# Walking an Antibody Fv Across a Haloarchaeal Nucleotidyltransferase Domain

The target is a nucleotidyltransferase domain-containing protein from Halobacteria.

Target sequence: MRLSETNLRRLRDLCLEHYREEESNIRSIILYGGAAKNFVGDEHEPGDFDLNVFFSDQASISSTHGRPEIIGEYDDLEVEVMRNRVPDGMSVRQYVEAQDSKRWRRIREEPIVCIYPGIKRETWE

Starting antibody Fv, heavy chain (HC) and light chain (LC), each numbered sequentially: VH: QVQLVQSGAEVKKPGASVKLSCKASGYRLKHVYIHWVRQAPGQSLEWLGWILMENGETQYSQKFQDRVTITRDTSARTSYMELSSLRSGDTAVYFCARIQFVSAYPLLGYWGKGTLVTVSS VL: DIQMTQSPDSLAVSLGERATINCKSSQSLYNSYQGRNALAWYQQKPGQPPKVLIYWASRRLSGVPDRFSASGSGTDFTLTISSLQAADVAVYYCHQALSSRFTFGQGTKVEIK

This is the structural model for those sequences.
């Protein structure tokens, strides 16, 4: 089974509804992990849907400092989010490259798909 | 589609125990919470406890914690609820329900049809 | 455990009129991580399991009619049916999910006058 753009739009909409009070402060929503790999060509089915949401510094939402938050379910799989507040004057790419955790180093080495504001491969915003 | 299939009606005498089952299907989630809730005829819903199917972690209502045990069989995708030292006041329909996460809220979104337990002498 | 108290225990409302149900918790239901109150409203019709109407105190679940609305924060919450229909005859329960130990209110039976 291969994910389609329709699937990605549904994941985007779920995430936007969850953060609707902060929607104007969302810079991008990024699919990563097994689902991103599947979308770009890998035939392995994802075990969940992993999202990174990047907020402007004006957002009242804090960055996640631990396990991802389960925000919902799609296609009987968990949808998990990491929140990221990006400082003013910094691009999402710069922010991502500044992260020093094992998780972020792994994420930077694997496929990503931007799903908000538009669906684009291999870009952070 | 998510389905919760519960075991059949039981008739018990006071002092006995009852063990009910709830088989959950139609999901691929890693974190499946099964809750048990009862309702005596014409009465309010009473929450009994939950189990996380992945690792067997449980939480119980303070009212029932001395008499309720919730377990699971991971391979059978089945949760069990055992209520001991039965009395006539335990006559009720016993529901299982699965958490459905919506906007990070843990809804009791999927319910079994319930199992009637009658406790009489 | 967090105590949930509903009022009234029952009410009779004419078709097309407003029904109002109140729920009070023994402690605040505010979830600081989500910035929202962890309260839901369930509807139960005879012979059926409950179904969700409202979550996060005021958000209507998809498919729930617009005549259902809810508000409140902290310890005081309200469910309103703006124009009662025959299909709304049911028992309504408030429910808290702030604690890992869930609790229901005692229920409010809504009938047609």
């Amino acid at each position: 089974m291969r994910l389609s753009e329709t699937n990605l739009r549904r994941l985007r909409d779920l995430c936007l509804e969850h953060y609707r009070e902060e929607e104007s402060n969302i810079r991008s929503i990024i699919l990563y992990g097994g689902a991103a790999k599947n979308f770009v060509g890998d035939e392995h089915e994802p075990g969940d849907f992993d999202l990174n949401v990047f907020f402007s510094d004006q957002a009242s939402i804090s960055s996640t400092h631990g396990r991802p938050e389960i925000i919902g379910e799609y296609d009987d799989l968990e949808v998990e989010v990491m929140r990221n507040r990006v400082p003013d004057g910094m691009s999402v790419r710069q922010y991502v490259e500044a992260q020093d955790s094992k998780r972020w180093r792994r994420i930077r080495e694997e496929p990503i798909v931007c799903i908000y504001p538009g669906i684009k491969r291999e870009t952070w915003e | 589609q998510v389905q919760l299939v519960q075991s059949g009606a039981e008739v018990k005498k006071p002092g006995a125990s009852v063990k009910l089952s709830c088989k959950a299907s139609g999901y691929r989630l890693k974190h499946v919470y099964i809750h048990w809730v009862r309702q005596a005829p014409g009465q309010s819903l009473e929450w009994l406890g939950w189990i996380l199917m992945e690792n067997g972690e449980t939480q119980y209502s303070q009212k029932f914690q001395d008499r309720v045990t919730i377990t699971r069989d991971t391979s059978a995708r089945t949760s069990y609820m055992e209520l001991s030292s039965l009395r006539s006041g335990d006559t009720a329909v016993y529901f299982c329900a699965r958490i459905q996460f919506v906007s990070a809220y843990p809804l009791l979104g999927y319910w079994g049809k319930g199992t009637l337990v009658t406790v009489s002498s | 455990d967090i105590q949930m108290t509903q009022s009234p225990d029952s009410l009779a409302v004419s078709l097309g009129e407003r029904a109002t149900i109140n729920c009070k918790s023994s402690q605040s239901l505010y979830n600081s991580y989500q910035g929202r109150n962890a309260l839901a409203w369930y509807q139960q019709k005879p012979g059926q399991p409950p179904k969700v109407l409202i979550y996060w105190a005021s958000r209507r679940l998809s498919g729930v009619p617009d005549r259902f609305s809810a508000s409140g924060s902290g310890t005081d919450f309200t469910l309103t049916i703006s124009s009662l229909q025959a299909a709304d005859v049911a028992v309504y329960y408030c429910h808290q999910a702030l604690s890992s130990r869930f609790t229901f209110g005692q229920g409010t039976k809504v009938e047609i006058k």

Every structure and every binding outcome below was computed from modelled complexes of the two proteins; none was measured.

## HC G26P/Y27S

Both substitutions sat in CDR-H1. In the starting design, HC Gly26 and HC Tyr27 each made only slight contact with the target's Asp76, a loop residue. Proline stiffens a backbone where glycine leaves it loose, and serine is much smaller than tyrosine but still polar.

The G26P/Y27S mutant should bind the target more avidly than the starting design, according to the prediction, so it became the current lead. HC Pro26 still only grazed Asp76, while HC Ser27 formed a hydrogen bond to it. Next door, HC Arg28 exchanged a backbone-to-backbone hydrogen bond with Asp76 for one from its own backbone to the rest of that residue. A small polar side chain beside an aspartate is a plausible help, but the pair was tested together and neither substitution can claim the gain.

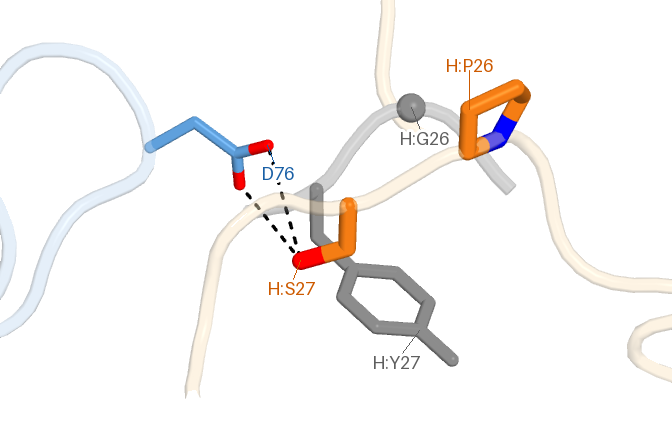
Close-up of HC G26P and Y27S beside the target's Asp76, with the old side chains in gray, the new ones in orange and the target in blue. Each close-up shows one of several predicted models, with close polar atoms joined by dashes; a bond that most other predictions lack is treated as absent in the text.

## HC F101Y/LC Y33N

HC Phe101, in CDR-H3, packed against the target's Ile70, and its backbone hydrogen-bonded to Glu73; both target residues lie on strands. LC Tyr33, in CDR-L1, made a passing contact with the target's Arg83.

If we introduce F101Y/Y33N, what we will see is steady binding, or so the model predicted, and the current lead was kept. HC Tyr101 held on to Ile70 and the backbone bond to Glu73, and also packed on Gly72. LC Asn33 had no lasting contact, and HC Arg28 lost a salt bridge with the target's Glu45. The steady result probably reflects how alike the two aromatic rings are.

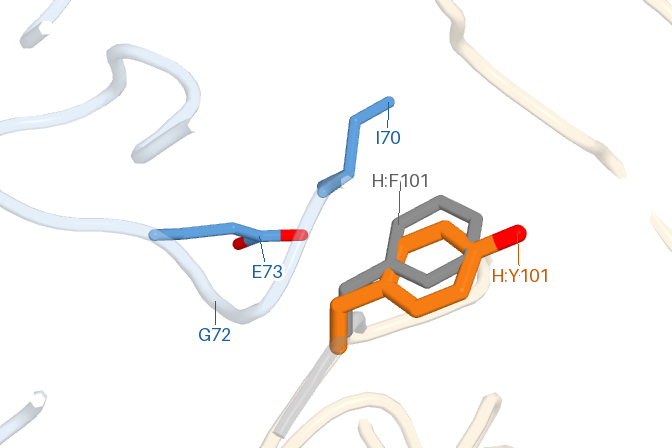
Close-up of HC F101Y with the target's Ile70, Gly72 and Glu73.

## HC L29P/V102I

HC Leu29, in CDR-H1, nestled against four target residues: Glu73, Asp76, Leu77 and Glu78. HC Val102, in CDR-H3, only brushed the target's Ile71.

Relative to the current lead, L29P/V102I was predicted to weaken the association with the target severely, and it was dropped. The modelled complex was too uncertain to assign contacts to either new residue. Valine to isoleucine is a mild change, whereas proline is rigid and restricts the backbone, so L29P is the likelier culprit, though this mutant alone could not prove it.

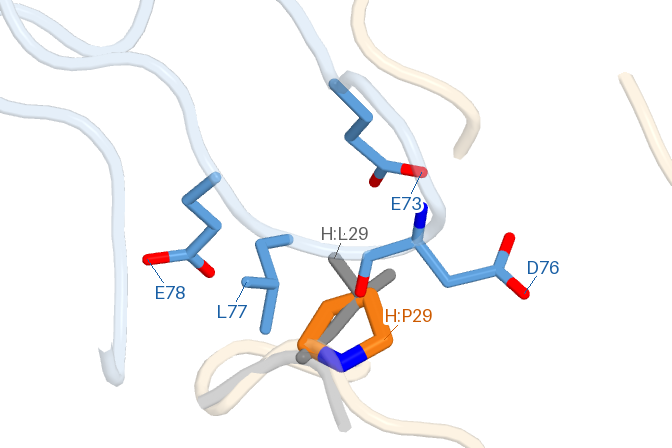
Close-up of HC L29P with the target's Glu73, Asp76, Leu77 and Glu78.

## HC L29Y/Y110F

Here the same leucine, with its four target neighbors, was replaced by a larger aromatic residue. HC Tyr110, at the far end of CDR-H3, lightly touched the target's Glu73, and phenylalanine would remove its hydroxyl.

So here's the deal with the L29Y/Y110F variant: it was predicted to bind the target far worse, and it went no further. HC Tyr29 gained a hydrogen bond to Glu73 but no longer packed on Leu77, and HC Phe110 lost its touch on Glu73. Nearby, HC Ser27 lost its bond to Asp76, and HC Arg28 lost its salt bridge with Asp75 and its backbone bond to Asp76. New light-chain bonds to the target's Thr64 and Arg83 did not compensate. Tyrosine is bulkier and more polar than leucine, which may explain the poorer fit beside Leu77.

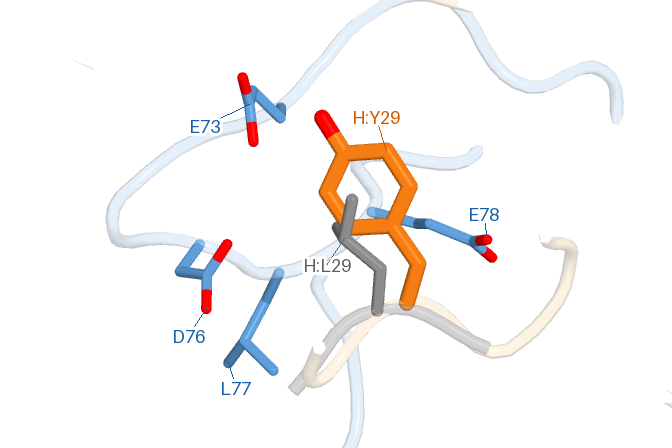
Close-up of HC L29Y with the target's Glu73, Asp76, Leu77 and Glu78.

## HC E54R/F101Y/LC Y33N

This mutant repeated the F101Y/Y33N pair and added E54R in CDR-H2. HC Glu54 had no lasting contact with the target. HC Phe101 and LC Tyr33 began with the contacts described earlier.

As long as E54R/F101Y/Y33N is included, the binder is expected to outbind the current lead, and this triple mutant took its place. HC Tyr101 again packed on Ile70 and Gly72 and kept its backbone bond to Glu73, and LC Asn33 again lacked a stable partner. Since the pair alone had been neutral, the added E54R accounts for the difference, at least in that company. HC Arg54 itself made no lasting contact, so the contacts don't explain the gain; swapping negative for positive charge near an acid-rich surface may have helped from a distance.

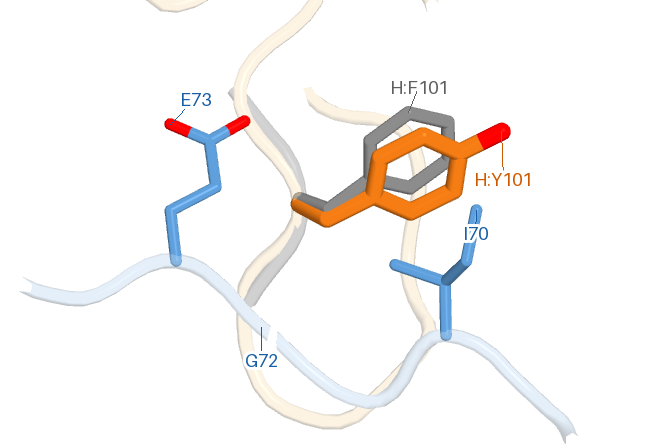
Close-up of HC F101Y with the target's Ile70, Gly72 and Glu73.

## HC L29G/Y101R

HC Leu29 still packed on Glu73, Asp76, Leu77 and Glu78, and its backbone bonded to the backbone of Asp76. HC Tyr101 packed on Ile70 and Gly72, with its backbone bonded to Glu73.

Provided L29G/Y101R is present, the binder's hold on the target is predicted to loosen, so the current lead stood. HC Gly29 kept the backbone bond to Asp76 but none of the packing. HC Arg101 still packed on Ile70, yet lost Gly72 and the backbone bond to Glu73. Glycine has no side chain to fill the space leucine occupied, a likely part of the loss, though the share due to Y101R is unknown.

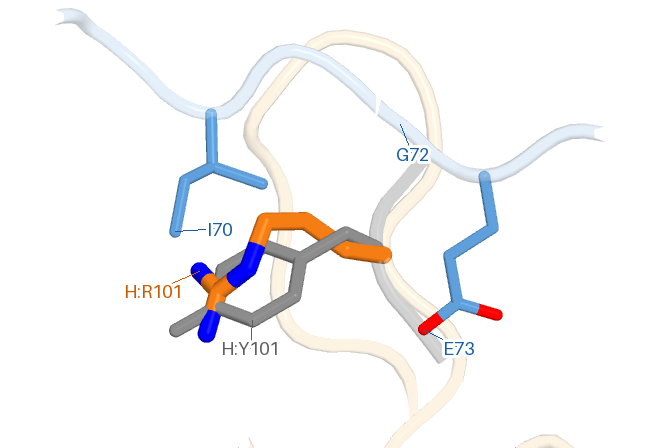
Close-up of HC Y101R with the target's Ile70, Gly72 and Glu73.

## HC R28Q/I99F

HC Arg28 was busy: salt bridges with the target's Glu45 and Asp75, a side-chain hydrogen bond to the backbone of Asp75, a backbone bond to Asp76, and packing on Leu77. HC Ile99, in CDR-H3, scarcely met Glu73.

The R28Q/I99F mutant should bind the target less avidly than the current lead, by the model's estimate, and was set aside. HC Gln28 kept the backbone bond and packed on Asp76, but everything else was gone. HC Phe99 met Glu73 no better than isoleucine had, and HC Ala104 gained packing on Glu69 and Ile71. Glutamine carries no charge, so it could not replace arginine's salt bridges; that is the probable reason.

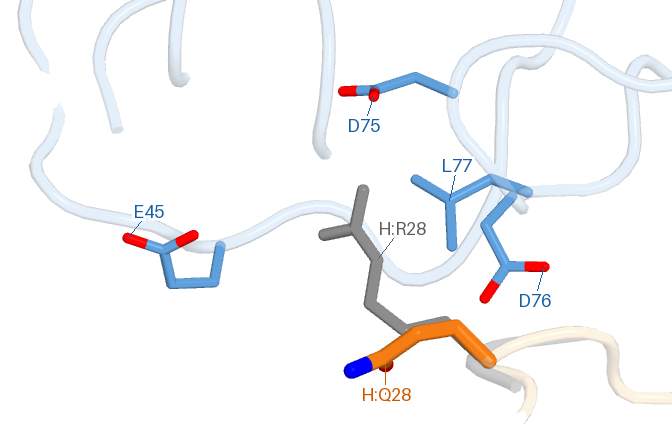
Close-up of HC R28Q with the target's Glu45, Asp75, Asp76 and Leu77.

## HC L29P/I99A

Proline returned at position 29, this time with a trimmed side chain at HC 99. The old residues were the well-packed HC Leu29, with its backbone bond to Asp76, and HC Ile99, with its faint contact to Glu73.

If we introduce L29P/I99A, what we will see is much looser binding, the prediction said, and the current lead remained. Once more the model could not place the new residues reliably. L29P had now appeared with two different partners and a severe predicted loss each time. Proline has no backbone N–H, which limits its backbone hydrogen bonding, and that fits the pattern without proving it.

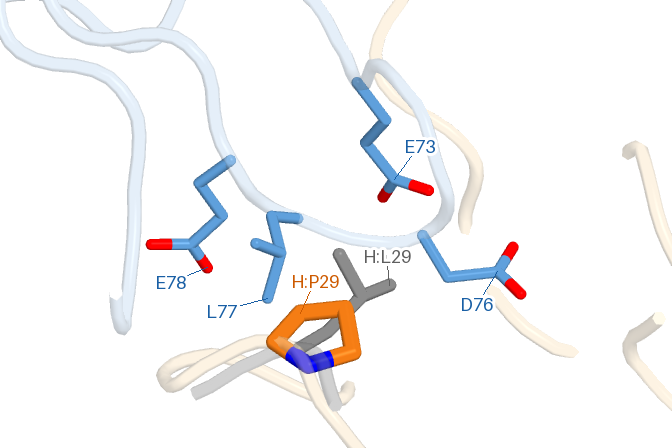
Close-up of HC L29P with the target's Glu73, Asp76, Leu77 and Glu78.

## HC R28H/I99L/LC R59P

HC Arg28 and HC Ile99 had the same contacts as before. LC Arg59, in CDR-L2, formed a salt bridge with the target's Glu21 and packed on Arg20, despite the like charge there.

Relative to the current lead, R28H/I99L/R59P was predicted to weaken the association with the target drastically, and it was not kept. HC His28 retained only the backbone bond to Asp76 and some packing on it. HC Leu99 still just grazed Glu73, and LC Pro59 just grazed Arg20. LC Arg36 also lost its salt bridge with Glu21. Small packing gains by HC Lys30 on Asp48 and HC Ala104 on Glu69 were no match. Losing positive charge opposite target acids in both chains is the likely cause, though the shares can't be separated.

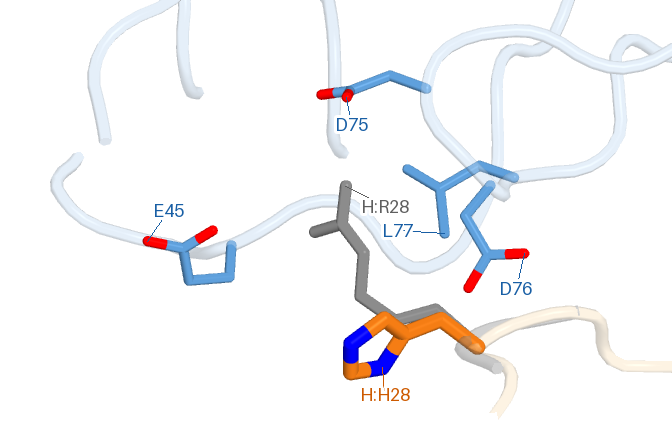
Close-up of HC R28H with the target's Glu45, Asp75, Asp76 and Leu77.

## HC S27Y/P106K

S27Y restored the starting design's tyrosine, now beside HC Pro26. HC Ser27 had been hydrogen-bonded to Asp76. HC Pro106, in CDR-H3, had no stable target contact.

So here's the deal with the S27Y/P106K variant: it was predicted to bind the target better, and it became the current lead. HC Tyr27 merely skimmed Asp76, and HC Lys106 touched nothing lastingly. Elsewhere, HC His31 now packed on Ile70, HC Ala104 packed on Ile71, and HC Arg98 moved its salt bridge from Glu73 to Asp76. Evidently the serine bond was not essential, but the contacts don't say which substitution helped.

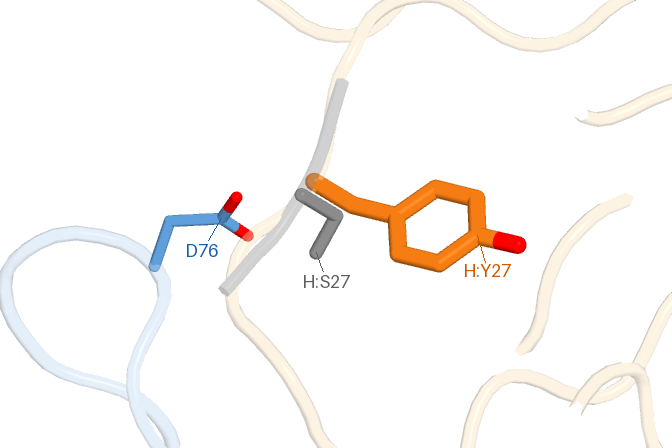
Close-up of HC S27Y with the target's Asp76.

## HC Y27P/R98W/Y101F

HC Tyr27 had its slight contact with Asp76, and HC Arg98, in CDR-H3, its salt bridge with the same residue. HC Tyr101 packed on Ile70, Gly72 and Glu73, with its backbone bonded to Glu73.

As long as Y27P/R98W/Y101F is included, the binder is expected to underperform the current lead by a wide margin, and it was rejected. HC Phe101 kept every contact of the tyrosine. HC Pro27 and HC Trp98 had no lasting ones, and the backbone bonds from HC Arg28 and HC Leu29 to Asp76 disappeared. Tryptophan has no charge to pair with Asp76, so R98W probably contributed, with Y27P also under suspicion.

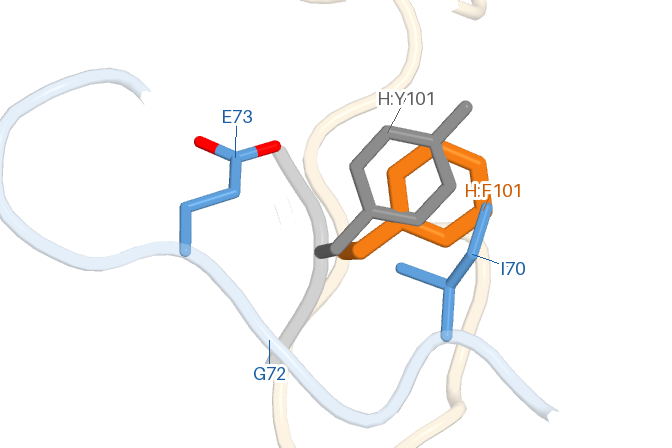
Close-up of HC Y101F with the target's Ile70, Gly72 and Glu73.

## HC H31R/S103R

HC His31, in CDR-H1, packed on Ile70 and Glu78 and bonded to Glu78 through both backbone and side chain. HC Ser103, in CDR-H3, packed on the target's helical His18, bonded to it through both backbone and side chain, and paired backbone-to-backbone with Ile71.

Provided H31R/S103R is present, the binder's hold on the target is predicted to loosen greatly, so the current lead held its place. HC Arg103 gained a salt bridge with Glu17 but gave up His18 and came near Arg20. HC Arg31 lost its side-chain bond to Glu78 and came near Arg67. Positive charge crowding the target's own arginines is a reasonable explanation.

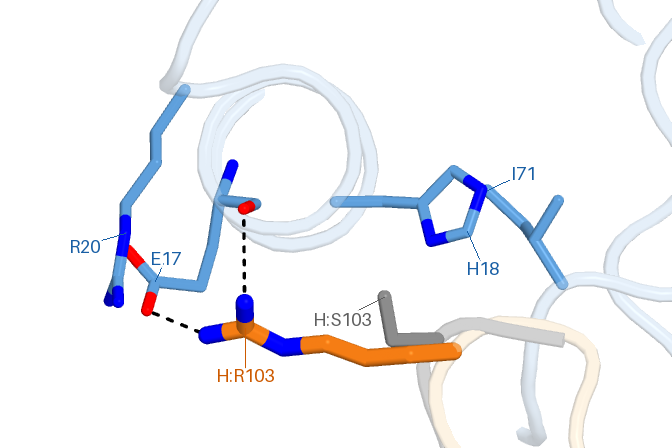
Close-up of HC S103R with the target's Glu17, His18, Arg20 and Ile71.

## HC Y27P/Q100Y/Y101G

HC Tyr27 and HC Gln100 made only slight contacts, with Asp76 and Glu73 respectively. HC Tyr101 did much more, packing on Ile70, Gly72 and Glu73.

The Y27P/Q100Y/Y101G mutant should bind the target far less avidly than the current lead, the model predicted, and it was discarded. No reliable placement emerged for the new residues. Y101G removed an aromatic ring that had been packed on the target, a likely contributor, but Y27P and Q100Y cannot be cleared.

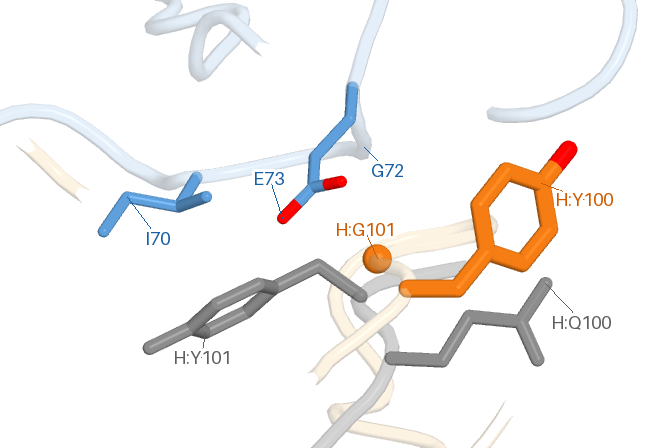
Close-up of HC Q100Y and Y101G with the target's Ile70, Gly72 and Glu73.

## HC R28W/S103F/Y110K

HC Arg28 held Asp75 by a salt bridge, HC Ser103 held His18 and Ile71, and HC Tyr110 hydrogen-bonded to Glu73.

If we introduce R28W/S103F/Y110K, what we will see is far looser binding, by prediction, and the current lead survived. Again the new residues could not be placed with confidence. Tryptophan cannot supply arginine's charge opposite Asp75, one probable factor among three changes.

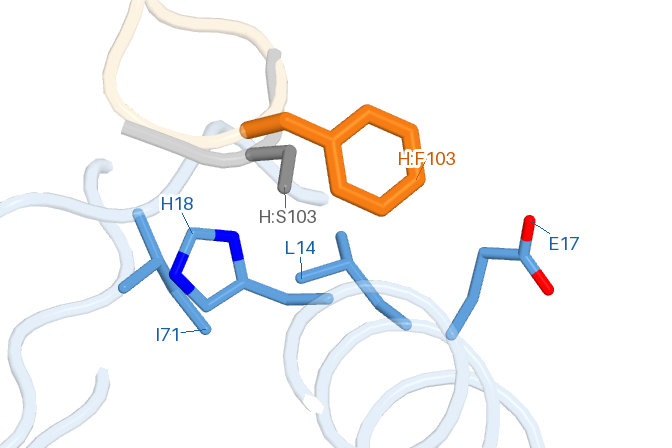
Close-up of HC S103F with the target's Leu14, Glu17, His18 and Ile71.

## The Best Design

The S27Y/P106K mutant finished as the overall best, with a predicted gain over the starting design that was large. It differs from the start by HC G26P, E54R, F101Y and P106K and LC Y33N.

Best design, heavy and light chains: VH: QVQLVQSGAEVKKPGASVKLSCKASPYRLKHVYIHWVRQAPGQSLEWLGWILMRNGETQYSQKFQDRVTITRDTSARTSYMELSSLRSGDTAVYFCARIQYVSAYKLLGYWGKGTLVTVSS VL: DIQMTQSPDSLAVSLGERATINCKSSQSLYNSNQGRNALAWYQQKPGQPPKVLIYWASRRLSGVPDRFSASGSGTDFTLTISSLQAADVAVYYCHQALSSRFTFGQGTKVEIK

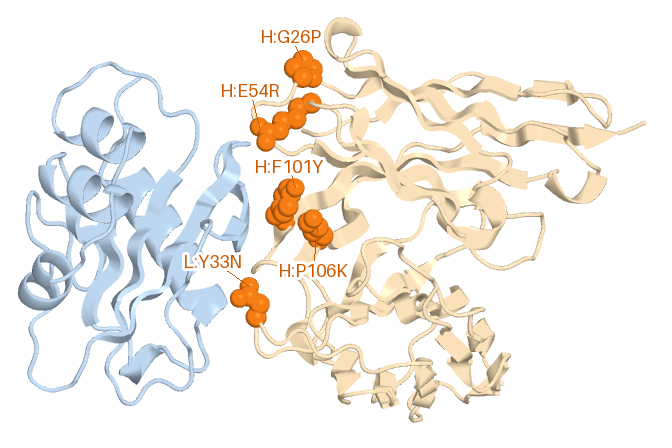
The whole complex, with the target in pale blue, the binder in pale orange and the side chains that differ from the start as orange spheres.

## What This Target Wants from a Binder

The predictions favor positive charge facing the target's acids. HC Arg28 serves Asp75, HC Arg98 serves Asp76, and LC Arg36 and Arg59 serve Glu21. Glutamine, histidine and tryptophan at HC 28 all came with predicted losses, always in company. HC Arg54 looks helpful without a lasting contact.

Charge needs placing, though: arginines at HC 31 and 103, tried together, approached the target's Arg67 and Arg20 and did badly. The safer choices there are the native histidine, which bonds to Glu78, and the small, polar serine, which bonds to His18.

HC 29 favors leucine, which packs beside Leu77; proline, tyrosine and glycine all appeared in weaker mutants. HC 101 favors an aromatic ring over Ile70 and Gly72, with phenylalanine and tyrosine close to interchangeable, while arginine and glycine accompanied losses. Proline is best avoided at HC 27 and 29, although HC 26 seems to accept it. Since most substitutions were tested in groups, these are leanings to test one at a time.